Designing a helical minibinder against a bacterial ribosomal subunit interface protein

The target, a bacterial ribosomal subunit interface protein: MNISFTSRHFDASENLKEFSKGSVEKLEHFYDRIVSCDIVLEPTSDPKYPQKAELILKVPRKVIAVNEKAESYEKAISVAVDVATRQLKRYKQKLQEVH

The starting binder, 79 residues long: SIEERLRREANMVVGAMYEMVESGLYTPEELRRLIRRLRRLIRAYKRAGGDAEQLEGSLRWYERKYRRDVRRRRRRRRQ

A model of the two together, with the target as the first chain:
């Protein structure tokens, strides 16, 4: 799986980059045919949820996009990975049902 | 807590800078004012025990944006 990382409107620390990529790598546990995941982090104008993460997963014949905002980038990424996991499981189940 | 209040206030300033820059409707001086406010909040947040690593990443990005804006205005004035 190819992973890209982009931060918009801030310089991301190496620790945040490593955390982000490591969190997304866990998705391969649930489906091993993910082509790529783009990670995009940026601020929001919402002071309650000031940090946003977007995950764009490319799988065969589908793009799964997840957007989450939270009090921190790490939390936003963790929730986004949880949401992406559920969508991958549903996608995988639909592929099996076609057989 | 004082730490949490300072973090929220710093994030409000970051959000305001984000909206300002995304709109394109601002002067470099308006951006500089918000940068100065964020810098003060980061200093206070660190004194209160906060981990400002992410906020400092935002500060550096907007400081570079400000320098680009000033250089662009100077070039226009010379033309």
């Amino acid at each position: 799986m190819n992973i890209s990382f982009t931060s918009r409107h801030f310089d991301a620390s190496e620790n945040l980059k490593e955390f982000s990529k490591g969190s997304v790598e866990k998705l391969e546990h649930f489906y091993d045919r993910i082509v790529s995941c783009d990670i995009v982090l940026e601020p929001t104008s919402d002071p309650k949820y000031p940090q946003k993460a977007e995950l764009i997963l490319k799988v065969p014949r589908k793009v799964i996009a997840v957007n989450e905002k939270a009090e921190s980038y790490e939390k936003a990424i963790s929730v986004a990975v949880d949401v992406a996991t559920r969508q991958l499981k549903r996608y995988k189940q639909k592929l099996q049902e076609v057989h | 807590s004082i730490e949490e209040r300072l973090r929220r206030e710093a994030n409000m300033v970051v959000g305001a800078m984000y909206e300002m820059v995304e709109s394109g409707l601002y002067t470099p001086e308006e951006l500089r004012r918000l940068i100065r406010r964020l810098r003060r909040l980061i200093r206070a947040y660190k004194r209160a025990g906060g981990d400002a690593e992410q906020l400092e990443g935002s500060l550096r990005w907007y400081e570079r944006k400000y320098r680009r804006d000033v250089r662009r205005r100077r070039r226009r004035r010379r033309q």

The site centers on the target's H9 to S13 loop and its proline-rich stretch from E42 to K52, with E71 to E74 alongside. Binder helix 1 runs past the prolines to H9, while helix 3 lies along the loop. All structures and outcomes here are computed predictions, not measurements. Each candidate edits the parent sequence, meaning the best binder so far, and is compared with it.

1. What does R7M/G15Y/E22R do, given that R7 hydrogen-bonds to the target's E71 backbone, G15 grazes target T44 and S45, and E22 engages target R8 and H9? The predicted effect is strongly negative, and no reliable complex emerges. Tyrosine may not fit where glycine sits, and arginine at 22 probably turns a salt bridge with R8 into repulsion.

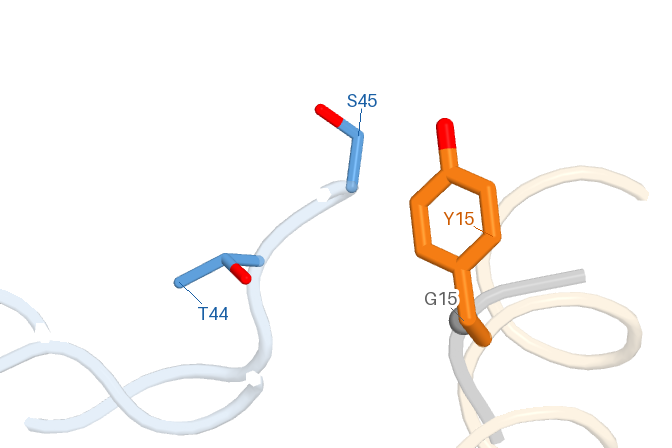
G15Y beside target T44 and S45, with the old side chain gray, the new one orange and target residues blue. In every panel, a dashed line is a polar contact in that particular model; the text follows the consensus of the predictions, so the two can differ.

2. How does E22N/W61E/R64Y fare, when E22 pairs with target R8, W61 rests on target H9 and F10, and R64 pairs with target D11? It underperforms badly in silico. Its placement is uncertain, plausibly because it gives up charge pairing and aromatic packing together.

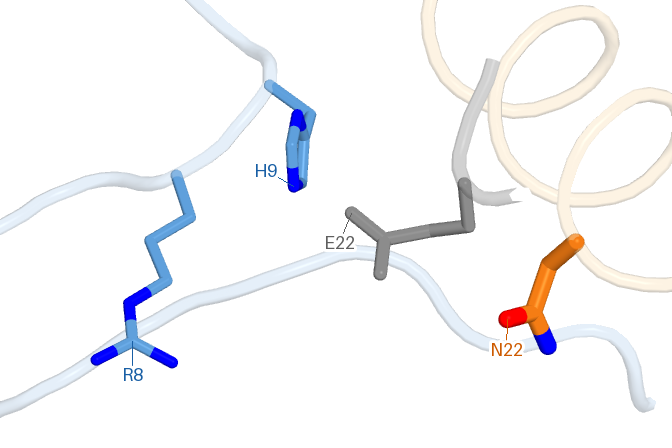
E22N with target R8 and H9.

3. What about N11V/R40A/S58E, where N11 meets target P50, R40 makes no lasting contact, and S58 skims target H9 to D11? It is predicted to be highly deleterious. V11 touches target P50 and Q51, and E58 reaches F10, but binder E19, V21 and E22 lose interactions with S45, H9 and R8, respectively. A larger residue at 58 may shift how the binder sits.

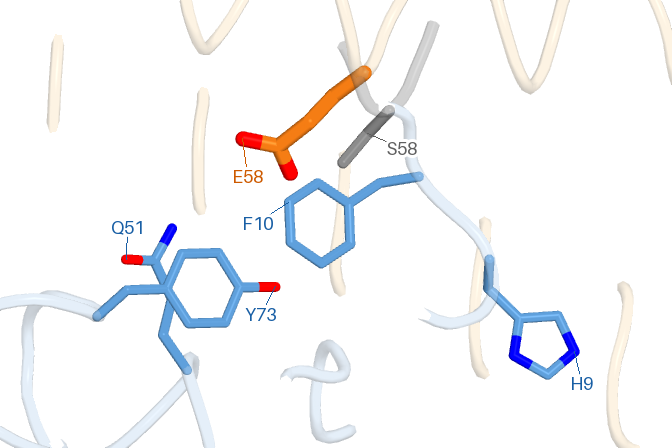
S58E among target H9, F10, Q51 and Y73.

4. Binder E19 hydrogen-bonds to target S45, and A48 lies off the interface, so what follows from E19L/A48V? The candidate outperforms in silico and becomes the parent sequence. L19 lies against S45 without the hydrogen bond. Leucine may avoid the cost of partly burying a charge, though V48, which makes no stable target contact, could also contribute.

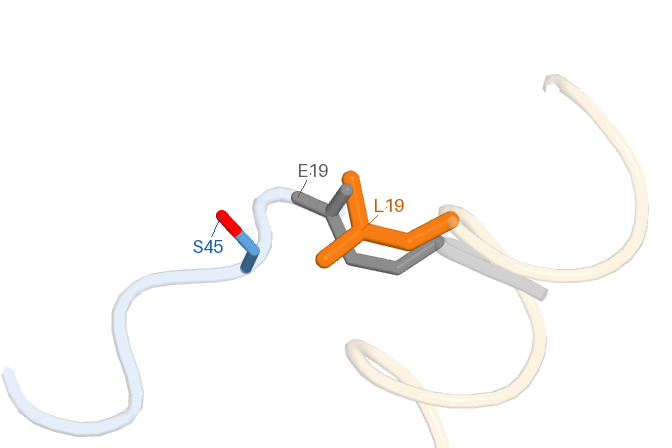
E19L next to target S45.

5. Where does E3A/R7Y/W61Y lead, with E3 clear of the target, R7 now only brushing target E71, and W61 covering target H9 and F10? The predicted effect is sharply negative. Y7 hydrogen-bonds to target Q51 and the E71 backbone, and Y61 still meets H9 and F10, but binder V21 and E22 stop packing against H9. The smaller ring at 61 may support the loop less well.

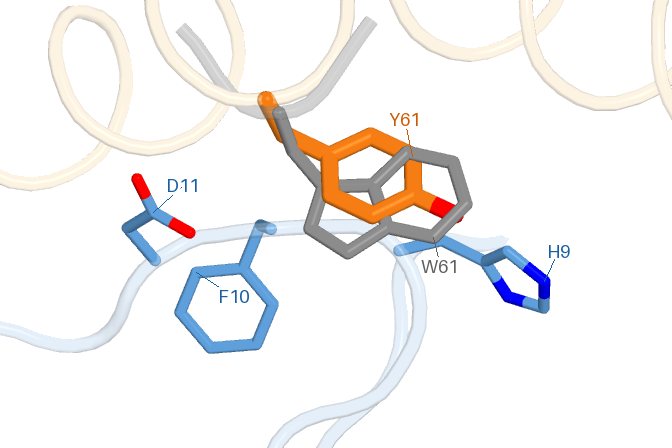
W61Y with target H9, F10 and D11.

6. What happens with W61V/Y62Q, when both original rings press on target H9 and Y62 also hydrogen-bonds to it? It underperforms by a wide margin, with no dependable binding geometry. Removing both rings likely strips away much of the surface that cradles the loop.

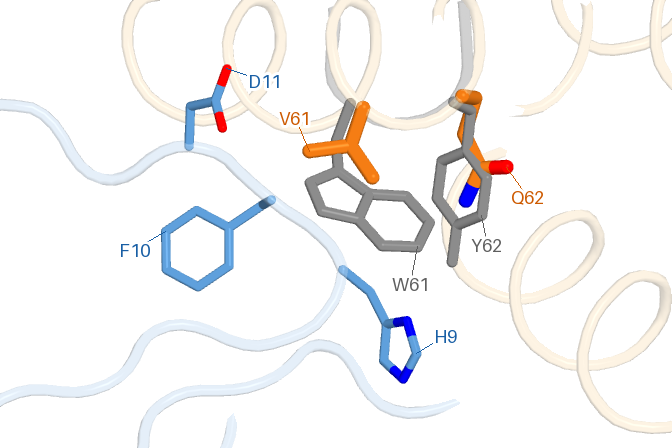
W61V/Y62Q facing target H9, F10 and D11.

7. How about I2E/R7Y/L25R, where only R7 reaches the target, lightly, at E71? It is predicted to be beneficial, and all three edits carry forward. Y7 again hydrogen-bonds to target Q51 and the E71 backbone, while E2 and R25 stay off the interface. Tyrosine is a plausible but unproven source of the gain, which points suspicion in candidate 5 toward W61Y.

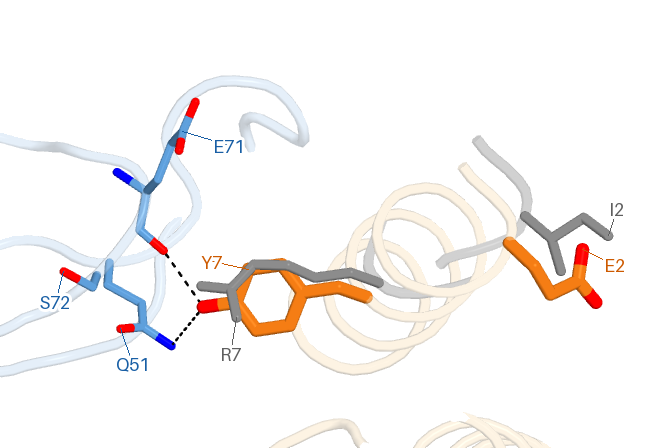
R7Y/I2E with target Q51, E71 and S72.

8. Binder V14 sits on target P43, L19 on target S45, and Q54 loosely borders target F10, L16 and Y73, so what comes of V14L/L19F/Q54F? The predicted effect is strongly negative, and the binder finds no convincing position. Each edit adds bulk, which may hold the helices away from the target.

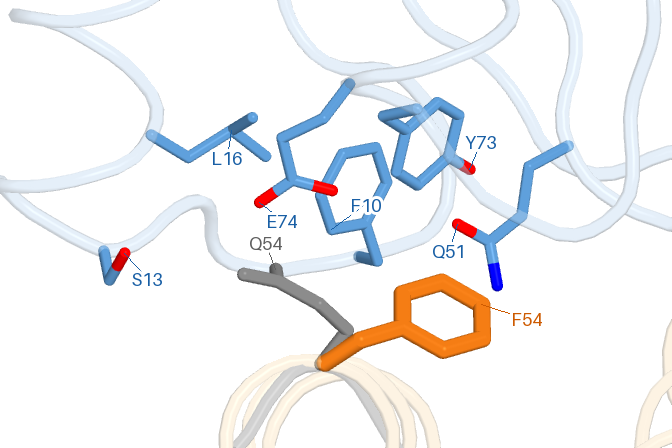
Q54F amid target F10, S13, L16, Q51, Y73 and E74.

9. What does E53G/R64L change, given that E53 leans on target S13 and R64 forms a salt bridge with target D11? It is predicted to be highly deleterious. Neither new residue keeps a stable target contact. Helix 3 probably loses some hold on the loop, and glycine may also weaken the helix itself.

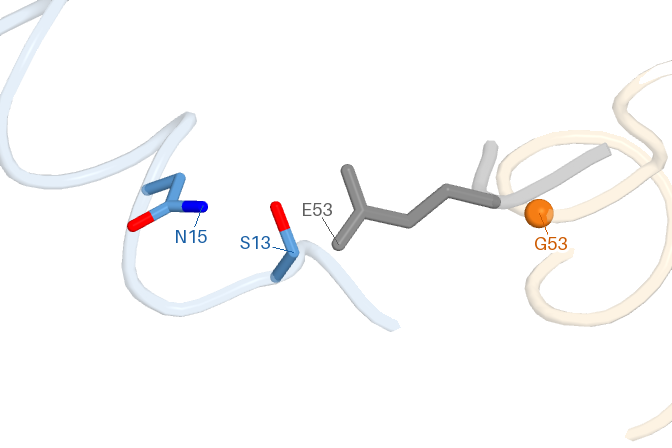
E53G near target S13 and N15.

10. How does Y18V/L19Y/Q54T compare, where Y18 touches target H9 and hydrogen-bonds to E42, L19 meets target S45, and Q54 grazes target Y73? It is predicted to be neutral, and the parent sequence stays. V18 settles on target P43 and T54 on Y73, while Y19 disengages and binder E22 and Y62 lose their hydrogen bonds to H9. New packing may offset those losses.

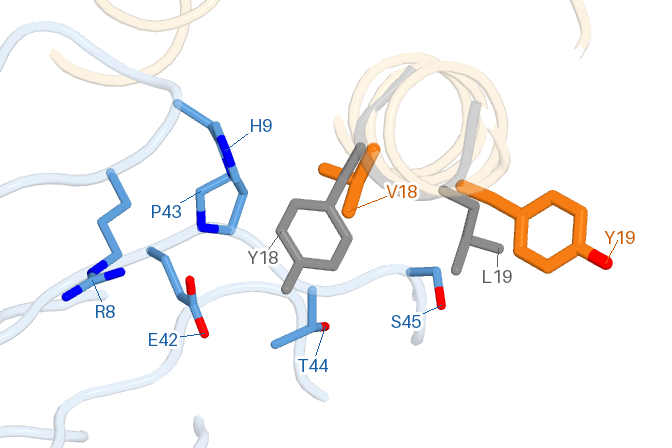
Y18V/L19Y with target R8, H9 and E42 to S45.

11. And V14L/L19Y/E22L, with V14 on target P43, L19 on target S45, and E22 engaging target R8 and H9? The candidate underperforms severely in silico and cannot be placed reliably. Since the neutral candidate 10 also carries L19Y, crowding at 14 or loss of the glutamate seems the likelier cause.

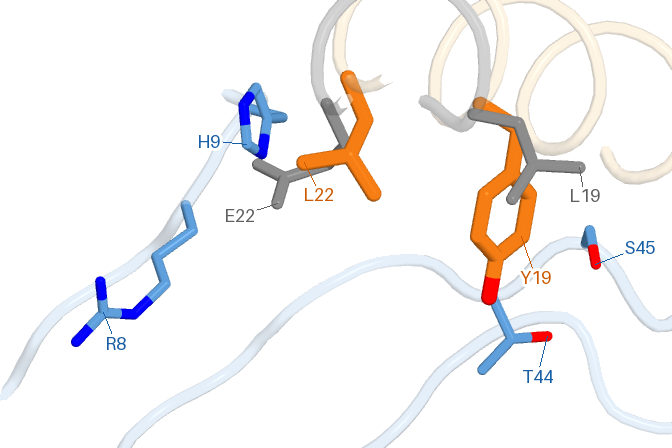
E22L/L19Y with target R8, H9, T44 and S45.

12. What results from L19E/R32L/E53S, when L19 contacts target S45, R32 lies off the interface, and E53 contacts target S13? The predicted effect is large and negative. E19 regains its hydrogen bond to S45, but S53 scarcely reaches S13, and contacts with target H9 thin out. Both the restored charge at 19 and the shorter side chain at 53 may contribute.

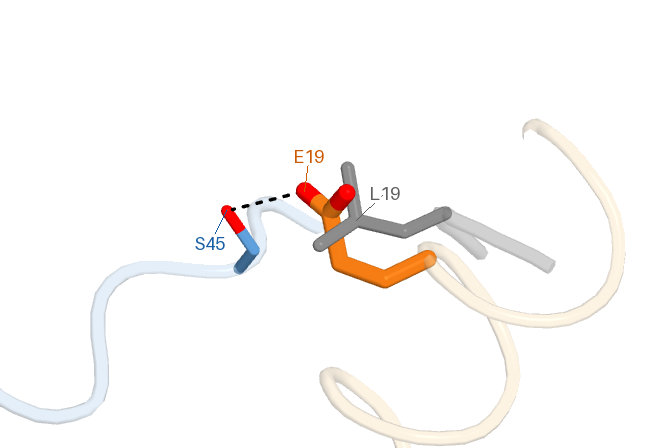
L19E beside target S45.

13. Where does L19S/S58V/W61M land, given L19 on target S45, S58 skimming the target loop, and W61 against its H9 and F10? It is predicted to be strongly deleterious, with no trustworthy arrangement of the complex. Flexible methionine probably cannot replace tryptophan's flat face, and branched valine may suit the helix poorly.

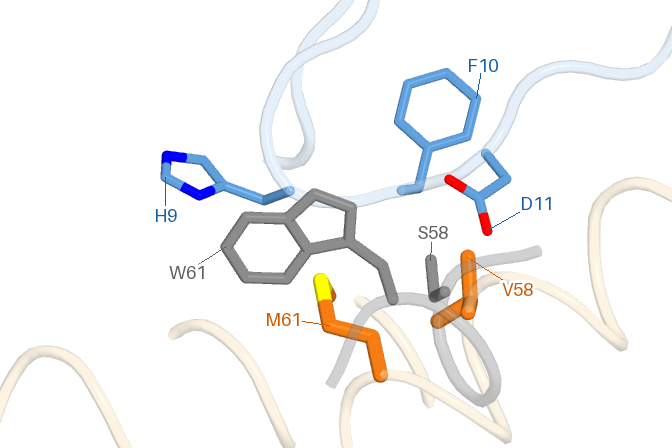
W61M/S58V with target H9, F10 and D11.

14. What of Y18K/Y62N/R68Q, where Y18 hydrogen-bonds to target E42, Y62 to target H9, and R68 has no regular partner? It outperforms in silico and becomes the parent sequence. K18 forms a salt bridge with E42, hydrogen-bonds to the target's P43 backbone, and lies along H9 and P43. N62 hardly reaches H9, and binder L19 and R60 lose their interactions with target S45 and D11. The lysine's contacts may outweigh these losses, even with K18 near target K52 and binder E22 near E42, both like-charge pairs.

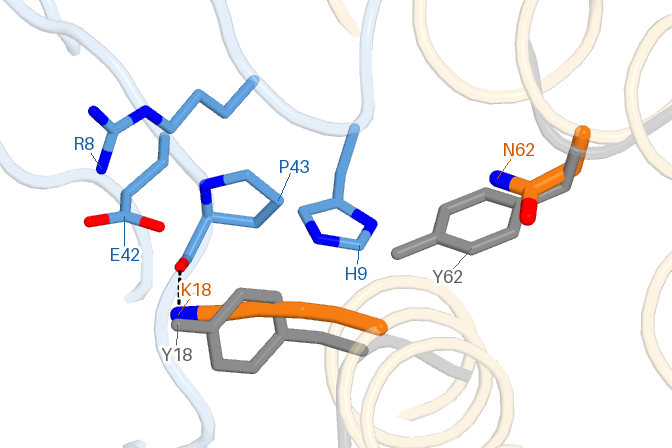
Y18K/Y62N with target R8, H9, E42 and P43.

15. Binder K18 now pairs with target E42, R25 is off the interface, and S58 brushes the target loop, so how does K18Y/R25E/S58Q do? The predicted effect is negative. Y18 hydrogen-bonds to E42, Q58 reaches target F10 and Y73, and binder E22 recovers its salt bridge with target R8. These gains may not repay the loss of lysine, although no edit is isolated.

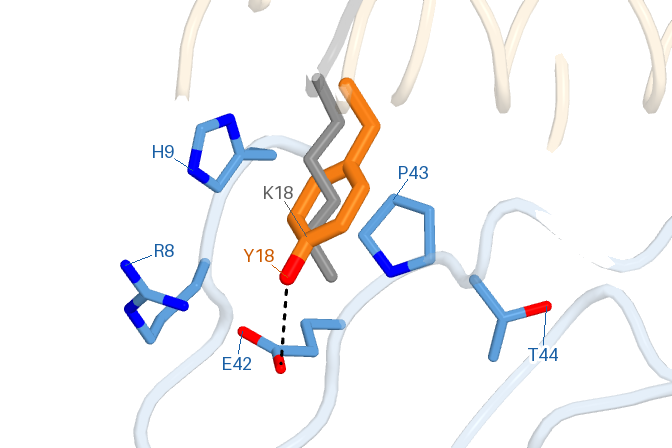
K18Y with target R8, H9, E42, P43 and T44.

16. What does R8K/R60L do, when binder R8 rests on target P47 and R60 only grazes target D11? It is predicted to be neutral and is not carried forward. K8 and L60 touch those same partners faintly, and binder L19 returns to target S45. Both arginines appear dispensable in this parent sequence.

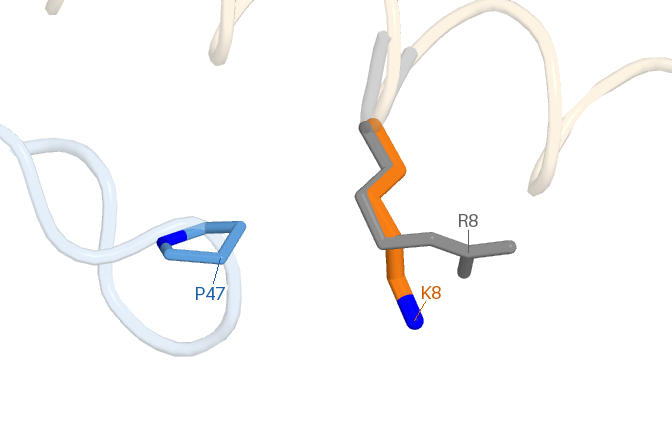
Binder edit R8K beside target P47.

17. How does K18W/E22N/W61H fare, with K18 paired to target E42, E22 against target H9, and W61 spanning target H9 to D11? It underperforms heavily in silico. W18 keeps only H9, N22 disengages, and H61 meets H9 and F10 but not D11. The lost salt bridge and reduced coverage of the loop are likely reasons.

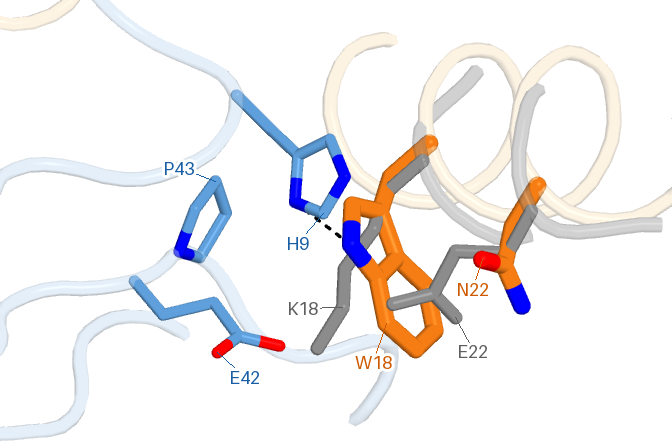
K18W/E22N with target H9, E42 and P43.

18. What follows from V14L/K18T/R60K, where V14 meets target P43, K18 engages target E42 and P43, and R60 skims target D11? The predicted effect is strongly negative. L14 and K60 keep similar contacts, but T18 touches only target H9, which binder V21 no longer covers. Threonine cannot supply the salt bridge, yet valine at 18 is tolerated in candidate 10, so V14L may share the blame.

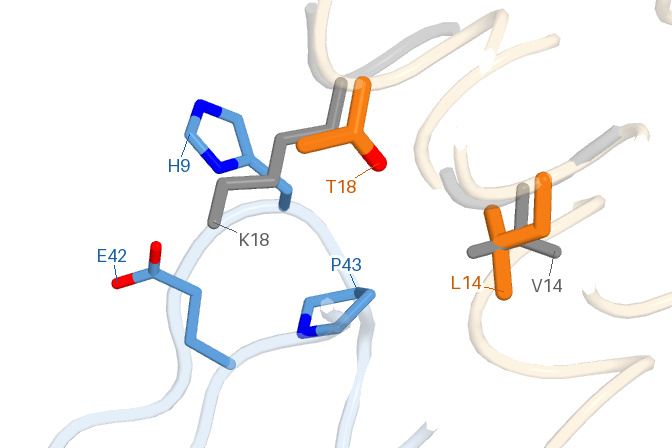
K18T/V14L with target H9, E42 and P43.

The best design is candidate 14, which carries I2E/R7Y/Y18K/L25R/A48V/Y62N/R68Q along with E19L and far outperforms the start in silico, with a confidently modelled interface: SEEERLYREANMVVGAMKLMVESGRYTPEELRRLIRRLRRLIRAYKRVGGDAEQLEGSLRWNERKYRQDVRRRRRRRRQ

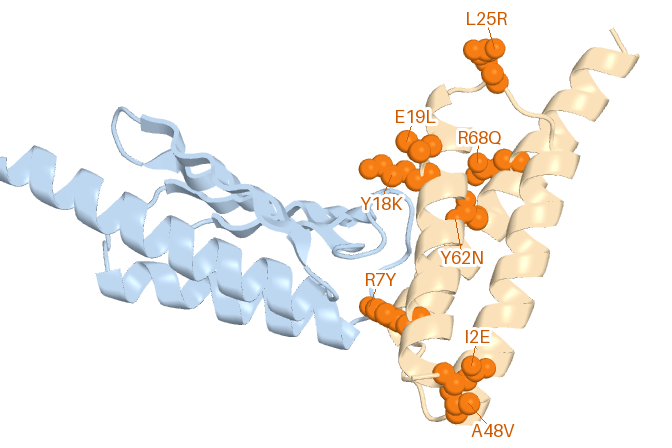
The final complex, with the target pale blue, the binder pale orange and side chains that differ from the start as orange spheres.

What, then, does this target want? On binder helix 3, the predictions favor tryptophan at 61 over target H9 and F10, arginine at 64 opposite D11, and glutamate at 53 against S13. Binder G57, never varied, adds a backbone hydrogen bond to D11.

On helix 1, they favor tyrosine at 7 to reach target Q51 and the E71 backbone, compact valine at 14 on P43, lysine at 18 to pair with E42, and glutamate at 22 beside H9. Leucine appears preferable to glutamate at 19.

The predictions argue against replacing binder W61, E22, E53 or R64, and against adding bulk at 14, 15 or 58. Because every candidate combines edits, each of these preferences remains an inference.